# Substitutions in a minibinder against an NXPE C-terminal domain-containing protein

The target is an NXPE C-terminal domain-containing protein from Anura.

Target sequence: MVVQQIYIAVVQFKSNGYIINANTSIIFLSDSSLEAKEKCKTGGKLEYPSGYVMNNIWYPKTCNMLTYHEVEERNACMKGRFFYMFGDSTMHQWIYIFETKLKNIKFLNVYEGGWSQKHLGVDTERNIHVLWKHHARPFIYLGFTTLTEERTIPREIDLIGGNQYTVIAFNIGVHFRLFPVHHYIKRLYNIRRAIERLLLRSPETKVIIKTENTSEMGGEFEGMSDFHAYVHYLIMEIIFKDINVGFINGWDMTTAFNYNQIHPPEAYVRIEINMLMTYICS

Starting binder sequence: MDDWNYTFNPLQREILSVLMRMLLVDKGSEEYKRLMRELIRLAAQEPNMNFLMRLLYLFFGDE

Backbone model:
Amino acid sequence: MVVQQIYIAVVQFKSNGYIINANTSIIFLSDSSLEAKEKCKTGGKLEYPSGYVMNNIWYPKTCNMLTYHEVEERNACMKGRFFYMFGDSTMHQWIYIFETKLKNIKFLNVYEGGWSQKHLGVDTERNIHVLWKHHARPFIYLGFTTLTEERTIPREIDLIGGNQYTVIAFNIGVHFRLFPVHHYIKRLYNIRRAIERLLLRSPETKVIIKTENTSEMGGEFEGMSDFHAYVHYLIMEIIFKDINVGFINGWDMTTAFNYNQIHPPEAYVRIEINMLMTYICS
Amino acid sequence: MDDWNYTFNPLQREILSVLMRMLLVDKGSEEYKRLMRELIRLAAQEPNMNFLMRLLYLFFGDE
């Protein structure tokens, strides 16, 4: 008999307060519960929990994440693509992976301001382009950022014509937690409308949403609590569940991996990139 | 693994959906009144009072 442990995200509420449980292990006896599933695709079914961790690998519940380990497979997937990435510092962790681990992508006019500055990365050999931009105000962190451009994500999407090589990835969440929730909700509806317009003009464009990570930061403030972040995640799901987009569920994944920091380690971020590659590759 | 399905059930998602719609209409409107009645009806069915109070606080607590 083979006994395996898996980890899933569990949320529990106690009568005397608020608690977000990080993960739980389930002893798993081998059976047909791991039957073959189709590859994860945009527009797929969403369920809760959305997946589990086993042997430090993420397994989505309703589809298969492919692990791109061969250089040839990864190159075939990325060749010719234009990536538009919008978000906060947690999405910007993807830029670091693109620059350091996906070889030959060079960021022109590398900017000292980090995620608050626009980046353009180019790989002339594979014909890959990567545009990075922050999601515009609001930001929790106001005093130290020089913002040269304030165009919001829906307006950026409206500027993109789209084609079969176009990939748009975005996140918003953590920087909205200290502001009235209607700002977050209205921004998401505007993004949804922009995506609908985009998919009418270019149905082959891939749109990927990274949801908010968990963090153990805000036990004192309800606005910064993991409960608030969980509600943010569910709002995101409600708004986008019936549109042709792909989800990389940061809430479930960071919880199941038992991370409790806003910026999880590189090894985790590479798993998010595997989800991205799964959605965009054939 | 049927016993894993417990964080936001259909009722809680419907409550959240009504709250989201209420934010998009005028508080004095007939649609707001209709949504408020629906919220009350749904909330009466929610057994987890702590969840309900925290959710309502996020939507109404800064008014």

Every structure and binding effect described here is computed, not measured.

## Round 1: Leu58 to Glu

Leu58, on the binder's third helix, rests against target residues Phe227, His228 and Val231. What happens when it becomes glutamate?

Predicted binding is weaker, so the starting design remains the parent sequence. The variant has no reliable modelled placement, but a charged carboxylate probably suits this largely nonpolar patch poorly.

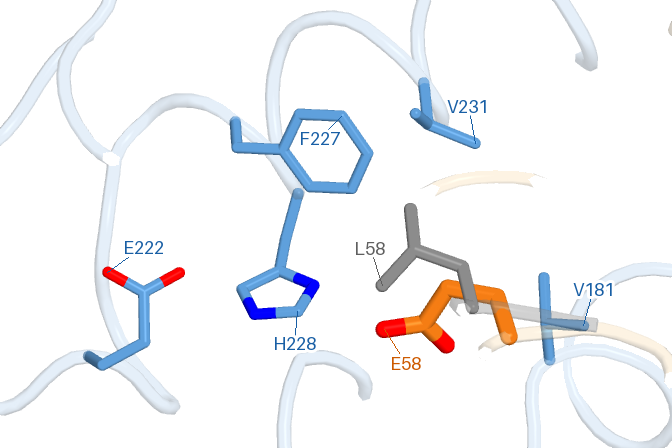
Leu58 to Glu, with the old side chain in gray, the new one in orange, and target residues including Phe227, His228 and Val231 in blue. These views use one predicted model apiece and draw its polar contacts as dashes; a bond that most other predictions lack is treated as absent in the text.

## Round 2: Arg54 to His

On the same helix, binder Arg54 touches the target's Tyr18 and Phe227 and forms a salt bridge with its Glu222. Can histidine take over?

The substitution comes out behind in the prediction and is dropped. Its contacts are uncertain, though histidine, being shorter and mostly uncharged, is unlikely to preserve the salt bridge.

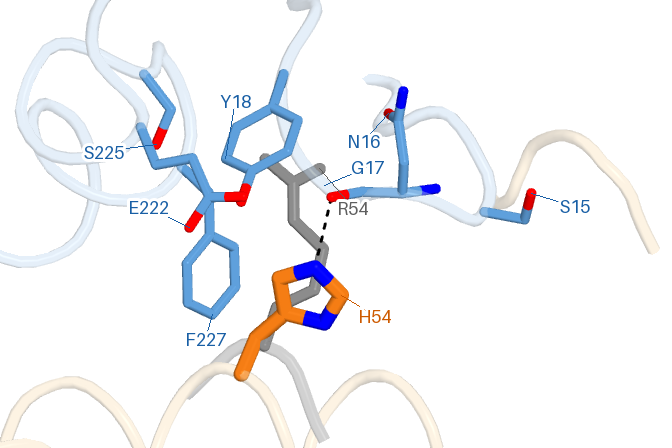
Arg54 to His, near target Tyr18, Glu222 and Phe227.

## Round 3: Leu55 to Ile

Next door, binder Leu55 lies against target Val231. Does a change to its isomer, isoleucine, matter?

Predicted binding is about the same, and the parent sequence stays. Ile55 touches target Phe227 as well as Val231, and the backbone of binder Phe8 gains a hydrogen bond to target Tyr230. These additions bring no clear benefit, so either hydrophobic shape seems acceptable.

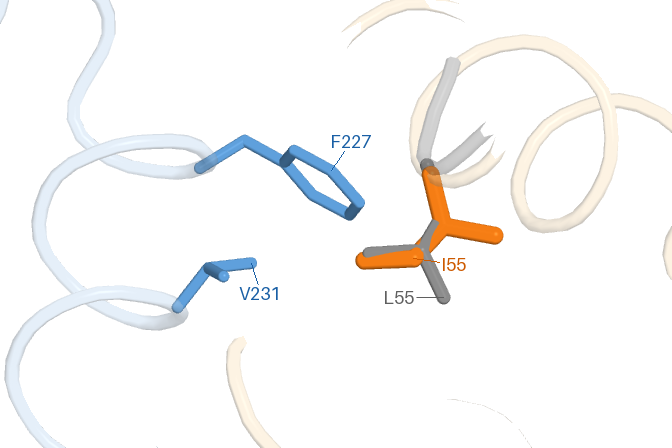
Leu55 to Ile, beside target Phe227 and Val231.

## Round 4: Leu16 to Arg

Leu16, on the binder's first helix, nestles among target Leu234, Ile235 and Ile238. How does arginine fare there?

It is strongly disfavored by the calculation and is set aside. No dependable bound structure emerges. A likely reason is the cost of pulling a charge out of water and placing it among hydrocarbon side chains.

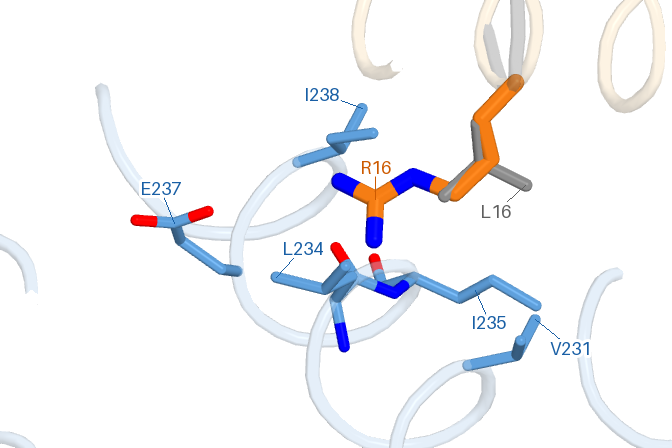
Leu16 to Arg, overlaid on the parent's pose near target Leu234, Ile235 and Ile238.

## Round 5: Arg13 to Tyr and Met20 to Gln

Also on the first helix, binder Arg13 touches target Leu234 and forms a salt bridge with Glu237, while binder Met20 meets target Ile185, Ile235, Ile238 and Ile239. What if they become tyrosine and glutamine, respectively?

The pair comes out far behind in the prediction, and neither substitution is kept. The binder cannot be placed with confidence. Losing the salt bridge could matter, as could putting a polar amide among isoleucines, but this round cannot separate the two.

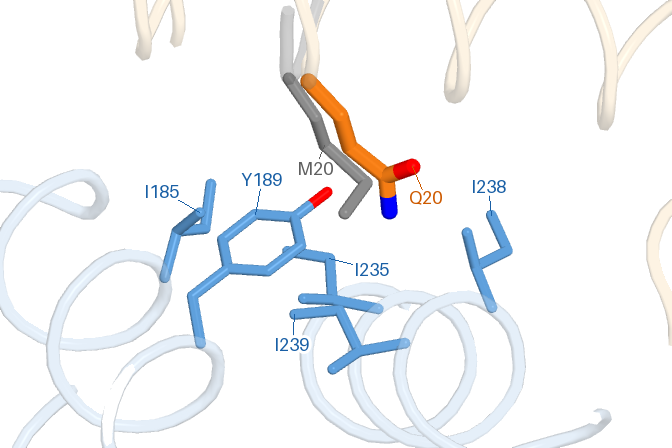
Met20 to Gln, overlaid on the parent's pose near target Ile185, Ile235, Ile238 and Ile239.

## Round 6: Leu23 to Arg

Farther along that helix, binder Leu23 contacts target His182. What does arginine do at this position?

The calculation finds little to choose between them, so leucine stays. Arg23 hydrogen-bonds to target His182 and leans on Ile185, and binder Glu63 reaches target Val2. Meanwhile, binder Leu16 and Leu55 lose touch with target Ile235 and Val231, respectively. The gains and losses may cancel, and the site is perhaps exposed enough to tolerate a charge.

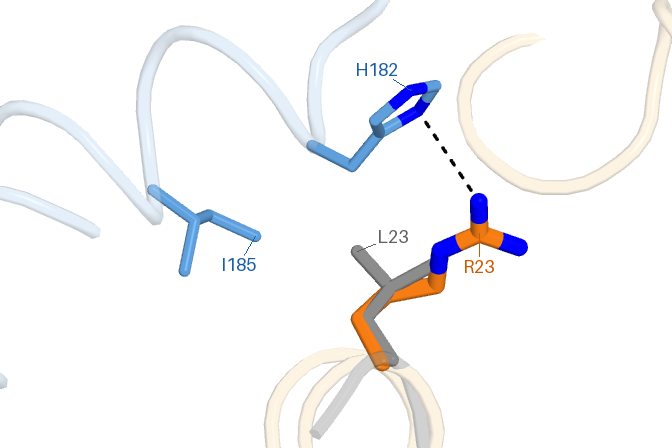
Leu23 to Arg, with target His182 and Ile185.

## Round 7: Phe59 to Arg

The ring of Phe59, on the binder's third helix, sits against target Val181 and Ile185. Does arginine suit this spot?

Predicted binding is much weaker, and the parent sequence is unchanged. There is no trustworthy complex to inspect, but these aliphatic target residues presumably need a nonpolar partner.

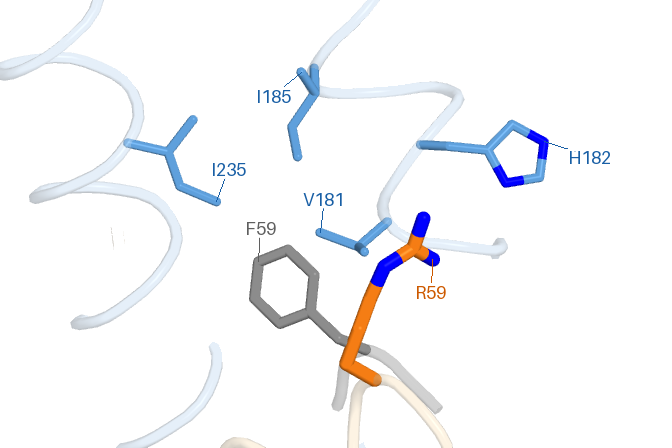
Phe59 to Arg, overlaid on the parent's pose near target Val181, His182 and Ile185.

## Round 8: Leu16 to Glu

Binder Leu16 still faces target Leu234, Ile235 and Ile238. How is a negatively charged glutamate received?

This substitution is expected to hurt badly and is discarded, with no convincing bound arrangement found. Since both charges fare poorly here, the trouble is probably the burial of any charge in place of a hydrophobic group.

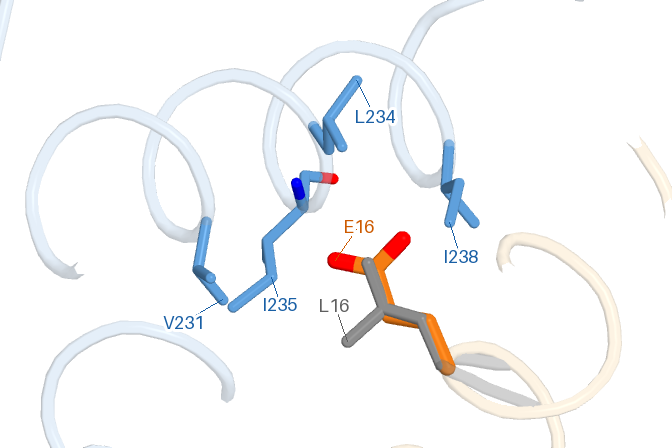
Leu16 to Glu, overlaid on the parent's pose near target Leu234, Ile235 and Ile238.

## Round 9: Leu58 to His

Binder Leu58 touches the rings of target Phe227 and His228, along with Val231. What if histidine gives it a ring of its own?

The calculation disfavors the change, so leucine remains. The variant's position on the target is uncertain. Taken with glutamate, histidine suggests that this patch dislikes polarity even without a full charge.

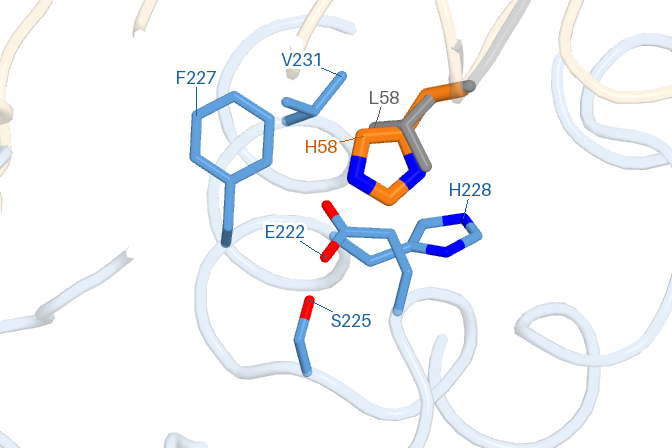
Leu58 to His, overlaid on the parent's pose near target Phe227, His228 and Val231.

## Round 10: Leu23 to Val

What follows when binder Leu23, resting on target His182, is shortened to valine?

Predicted binding is much stronger, and this variant becomes the parent sequence. Val23 keeps the contact with target His182 and adds Ile185 and Lys186. A compact side chain that branches near the backbone may fit this target helix more snugly than either leucine or arginine.

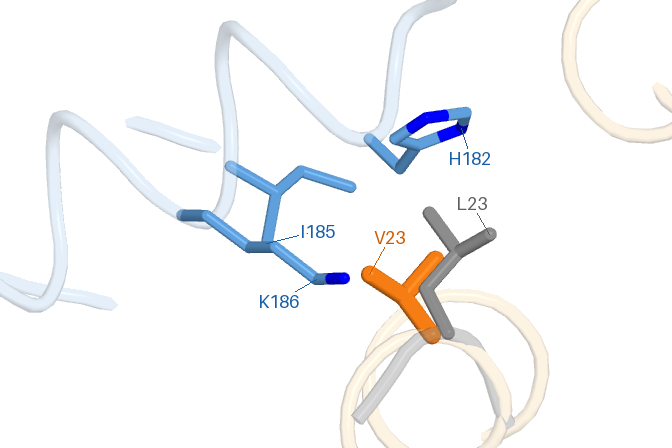
Leu23 to Val, with target His182, Ile185 and Lys186.

## Round 11: Met20 to Val and Leu58 to Ile

In the new parent sequence, Met20 touches target Ile235, Ile238 and Ile239, and binder Leu58 touches target Val181, His228 and Val231. How do valine at 20 and isoleucine at 58 perform together?

They come out ahead in the prediction, and both join Val23 in the parent sequence. Each keeps the old contacts, with Val20 adding target Ile185 and Ile58 adding target Phe227. The binder also shifts: its Trp4 leaves target Asp226, Phe227 and Tyr230 for Ile8, its Thr7 meets target Tyr230, and its Leu24 meets target Ile185. Reshaping these side chains while keeping them nonpolar may improve the fit, though neither can be credited alone.

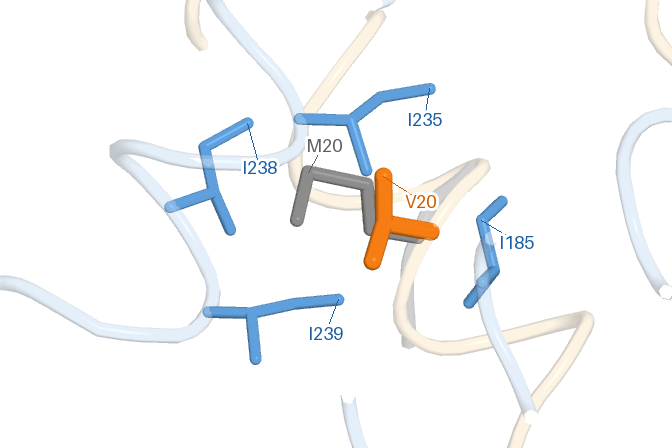
Met20 to Val, among target Ile185, Ile235, Ile238 and Ile239.

## Round 12: Phe8 to Lys and Phe59 to His

Phe8, in a binder loop, contacts target Phe13, Phe227, Tyr230, Val231 and Leu234, while binder Phe59 covers target Val181 and Ile185. Can lysine at 8 and histidine at 59 fill these roles?

Together they are heavily disfavored by the calculation, and both phenylalanines stay. No reliable binding geometry results. Each substitution brings polarity to a hydrophobic surface, so either or both could be responsible.

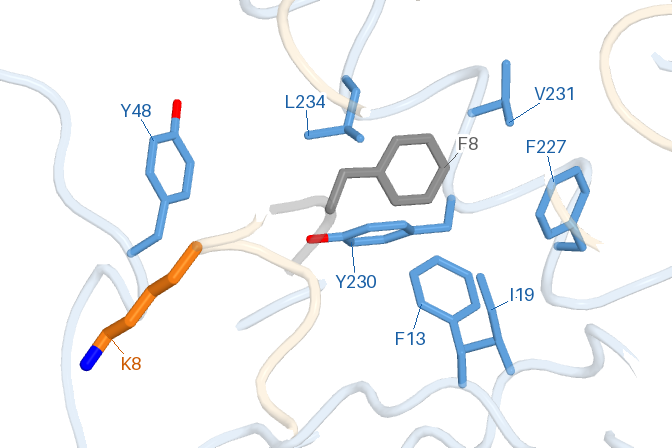
Phe8 to Lys, overlaid on the parent's pose near target Phe13, Phe227, Tyr230 and Leu234.

## Round 13: Tyr6 to Gly

Tyr6, in the same binder loop, lies against target Val10 and Gln12. What comes of removing its side chain by substituting glycine?

The change is expected to help, and Gly6 enters the parent sequence. Glycine only grazes target Tyr230, but the binder repositions, and its Trp4 returns from target Ile8 to Asp226, Phe227 and Tyr230. Binder Thr7 no longer rests against target Tyr230, nor binder Phe51 against target Phe13. The benefit may be indirect, with a more flexible, less crowded loop letting the tryptophan settle.

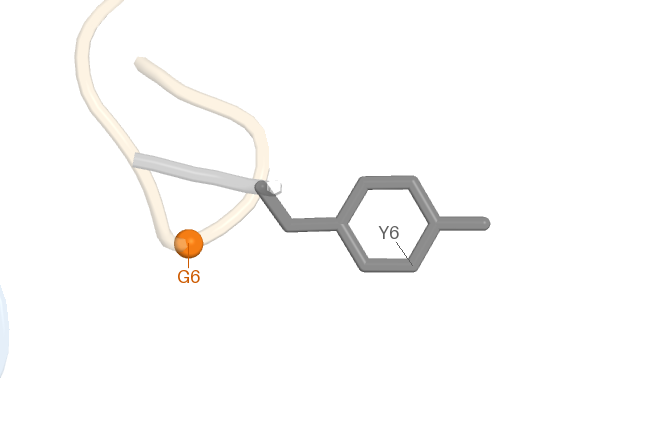
Tyr6 to Gly, with no target residue near enough to be drawn.

## Round 14: Arg54 to Trp

Binder Arg54 now lies along target Glu222 and Phe227, forming a salt bridge with the glutamate and a hydrogen bond with target Ser225. How does tryptophan compare?

It falls far behind in the prediction, so arginine is retained. Trp54 still touches target Glu222 and Phe227, adds Asn16 and Gly17, and hydrogen-bonds to the Asn16 backbone. As the binder moves, its Phe8 gains target Phe13 and its Ile58 gains target Val231, but its Trp4 loses target Asp226, Phe227 and Tyr230. The missing salt bridge is a plausible cause, as with histidine, and displacing Trp4 may add to the cost.

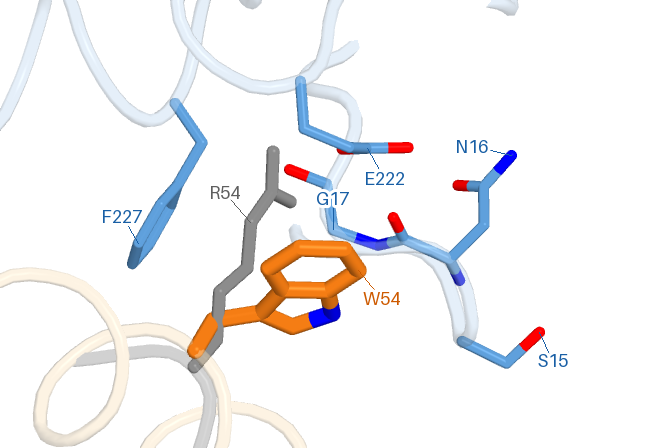
Arg54 to Trp, near target Asn16, Gly17, Glu222 and Phe227.

## What the predictions favor

The best design combines Tyr6 to Gly, Met20 to Val, Leu23 to Val and Leu58 to Ile. Its predicted binding is far stronger than the starting design's, and its interface is modelled with confidence.

Its sequence is: MDDWNGTFNPLQREILSVLVRMVLVDKGSEEYKRLMRELIRLAAQEPNMNFLMRLLYIFFGDE

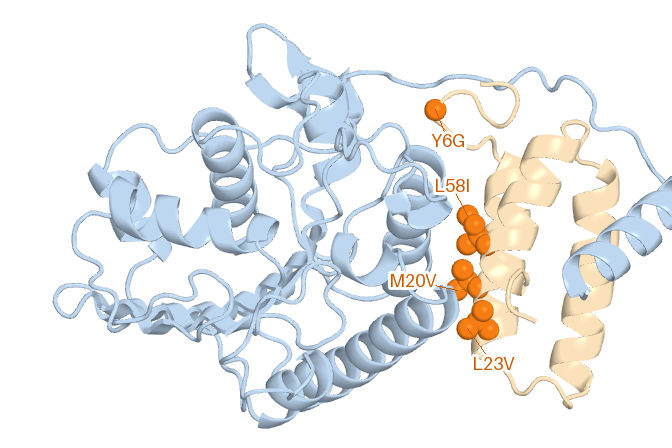
The whole final complex, with the target in pale blue, the binder in pale orange, and side chains that differ from the start as orange spheres.

The predictions favor a hydrophobic face against the target's helices. On the binder's first helix, Leu16 and Val20 cover the patch around target Ile235 and Ile238, and compact Val23 fits against target His182, Ile185 and Lys186. On the third, Ile58 and Phe59 supply nonpolar surface around target Val181. Binder Ile40, Met53, Leu56 and Phe60 also contact the target's N-terminal helical stretch, although no round tests them.

In the binder's loop, the preferred arrangement places aromatic Trp4 and Phe8 against target Phe227 and Tyr230, with glycine between them at position 6. Binder position 54 does best with arginine, which can pair with target Glu222.

The calculations argue against charge at binder positions 16 and 59, polar side chains at 58, and histidine or tryptophan at 54. Polar residues at 8 and 20 also look risky, as does replacing Arg13, but that evidence comes only from paired substitutions.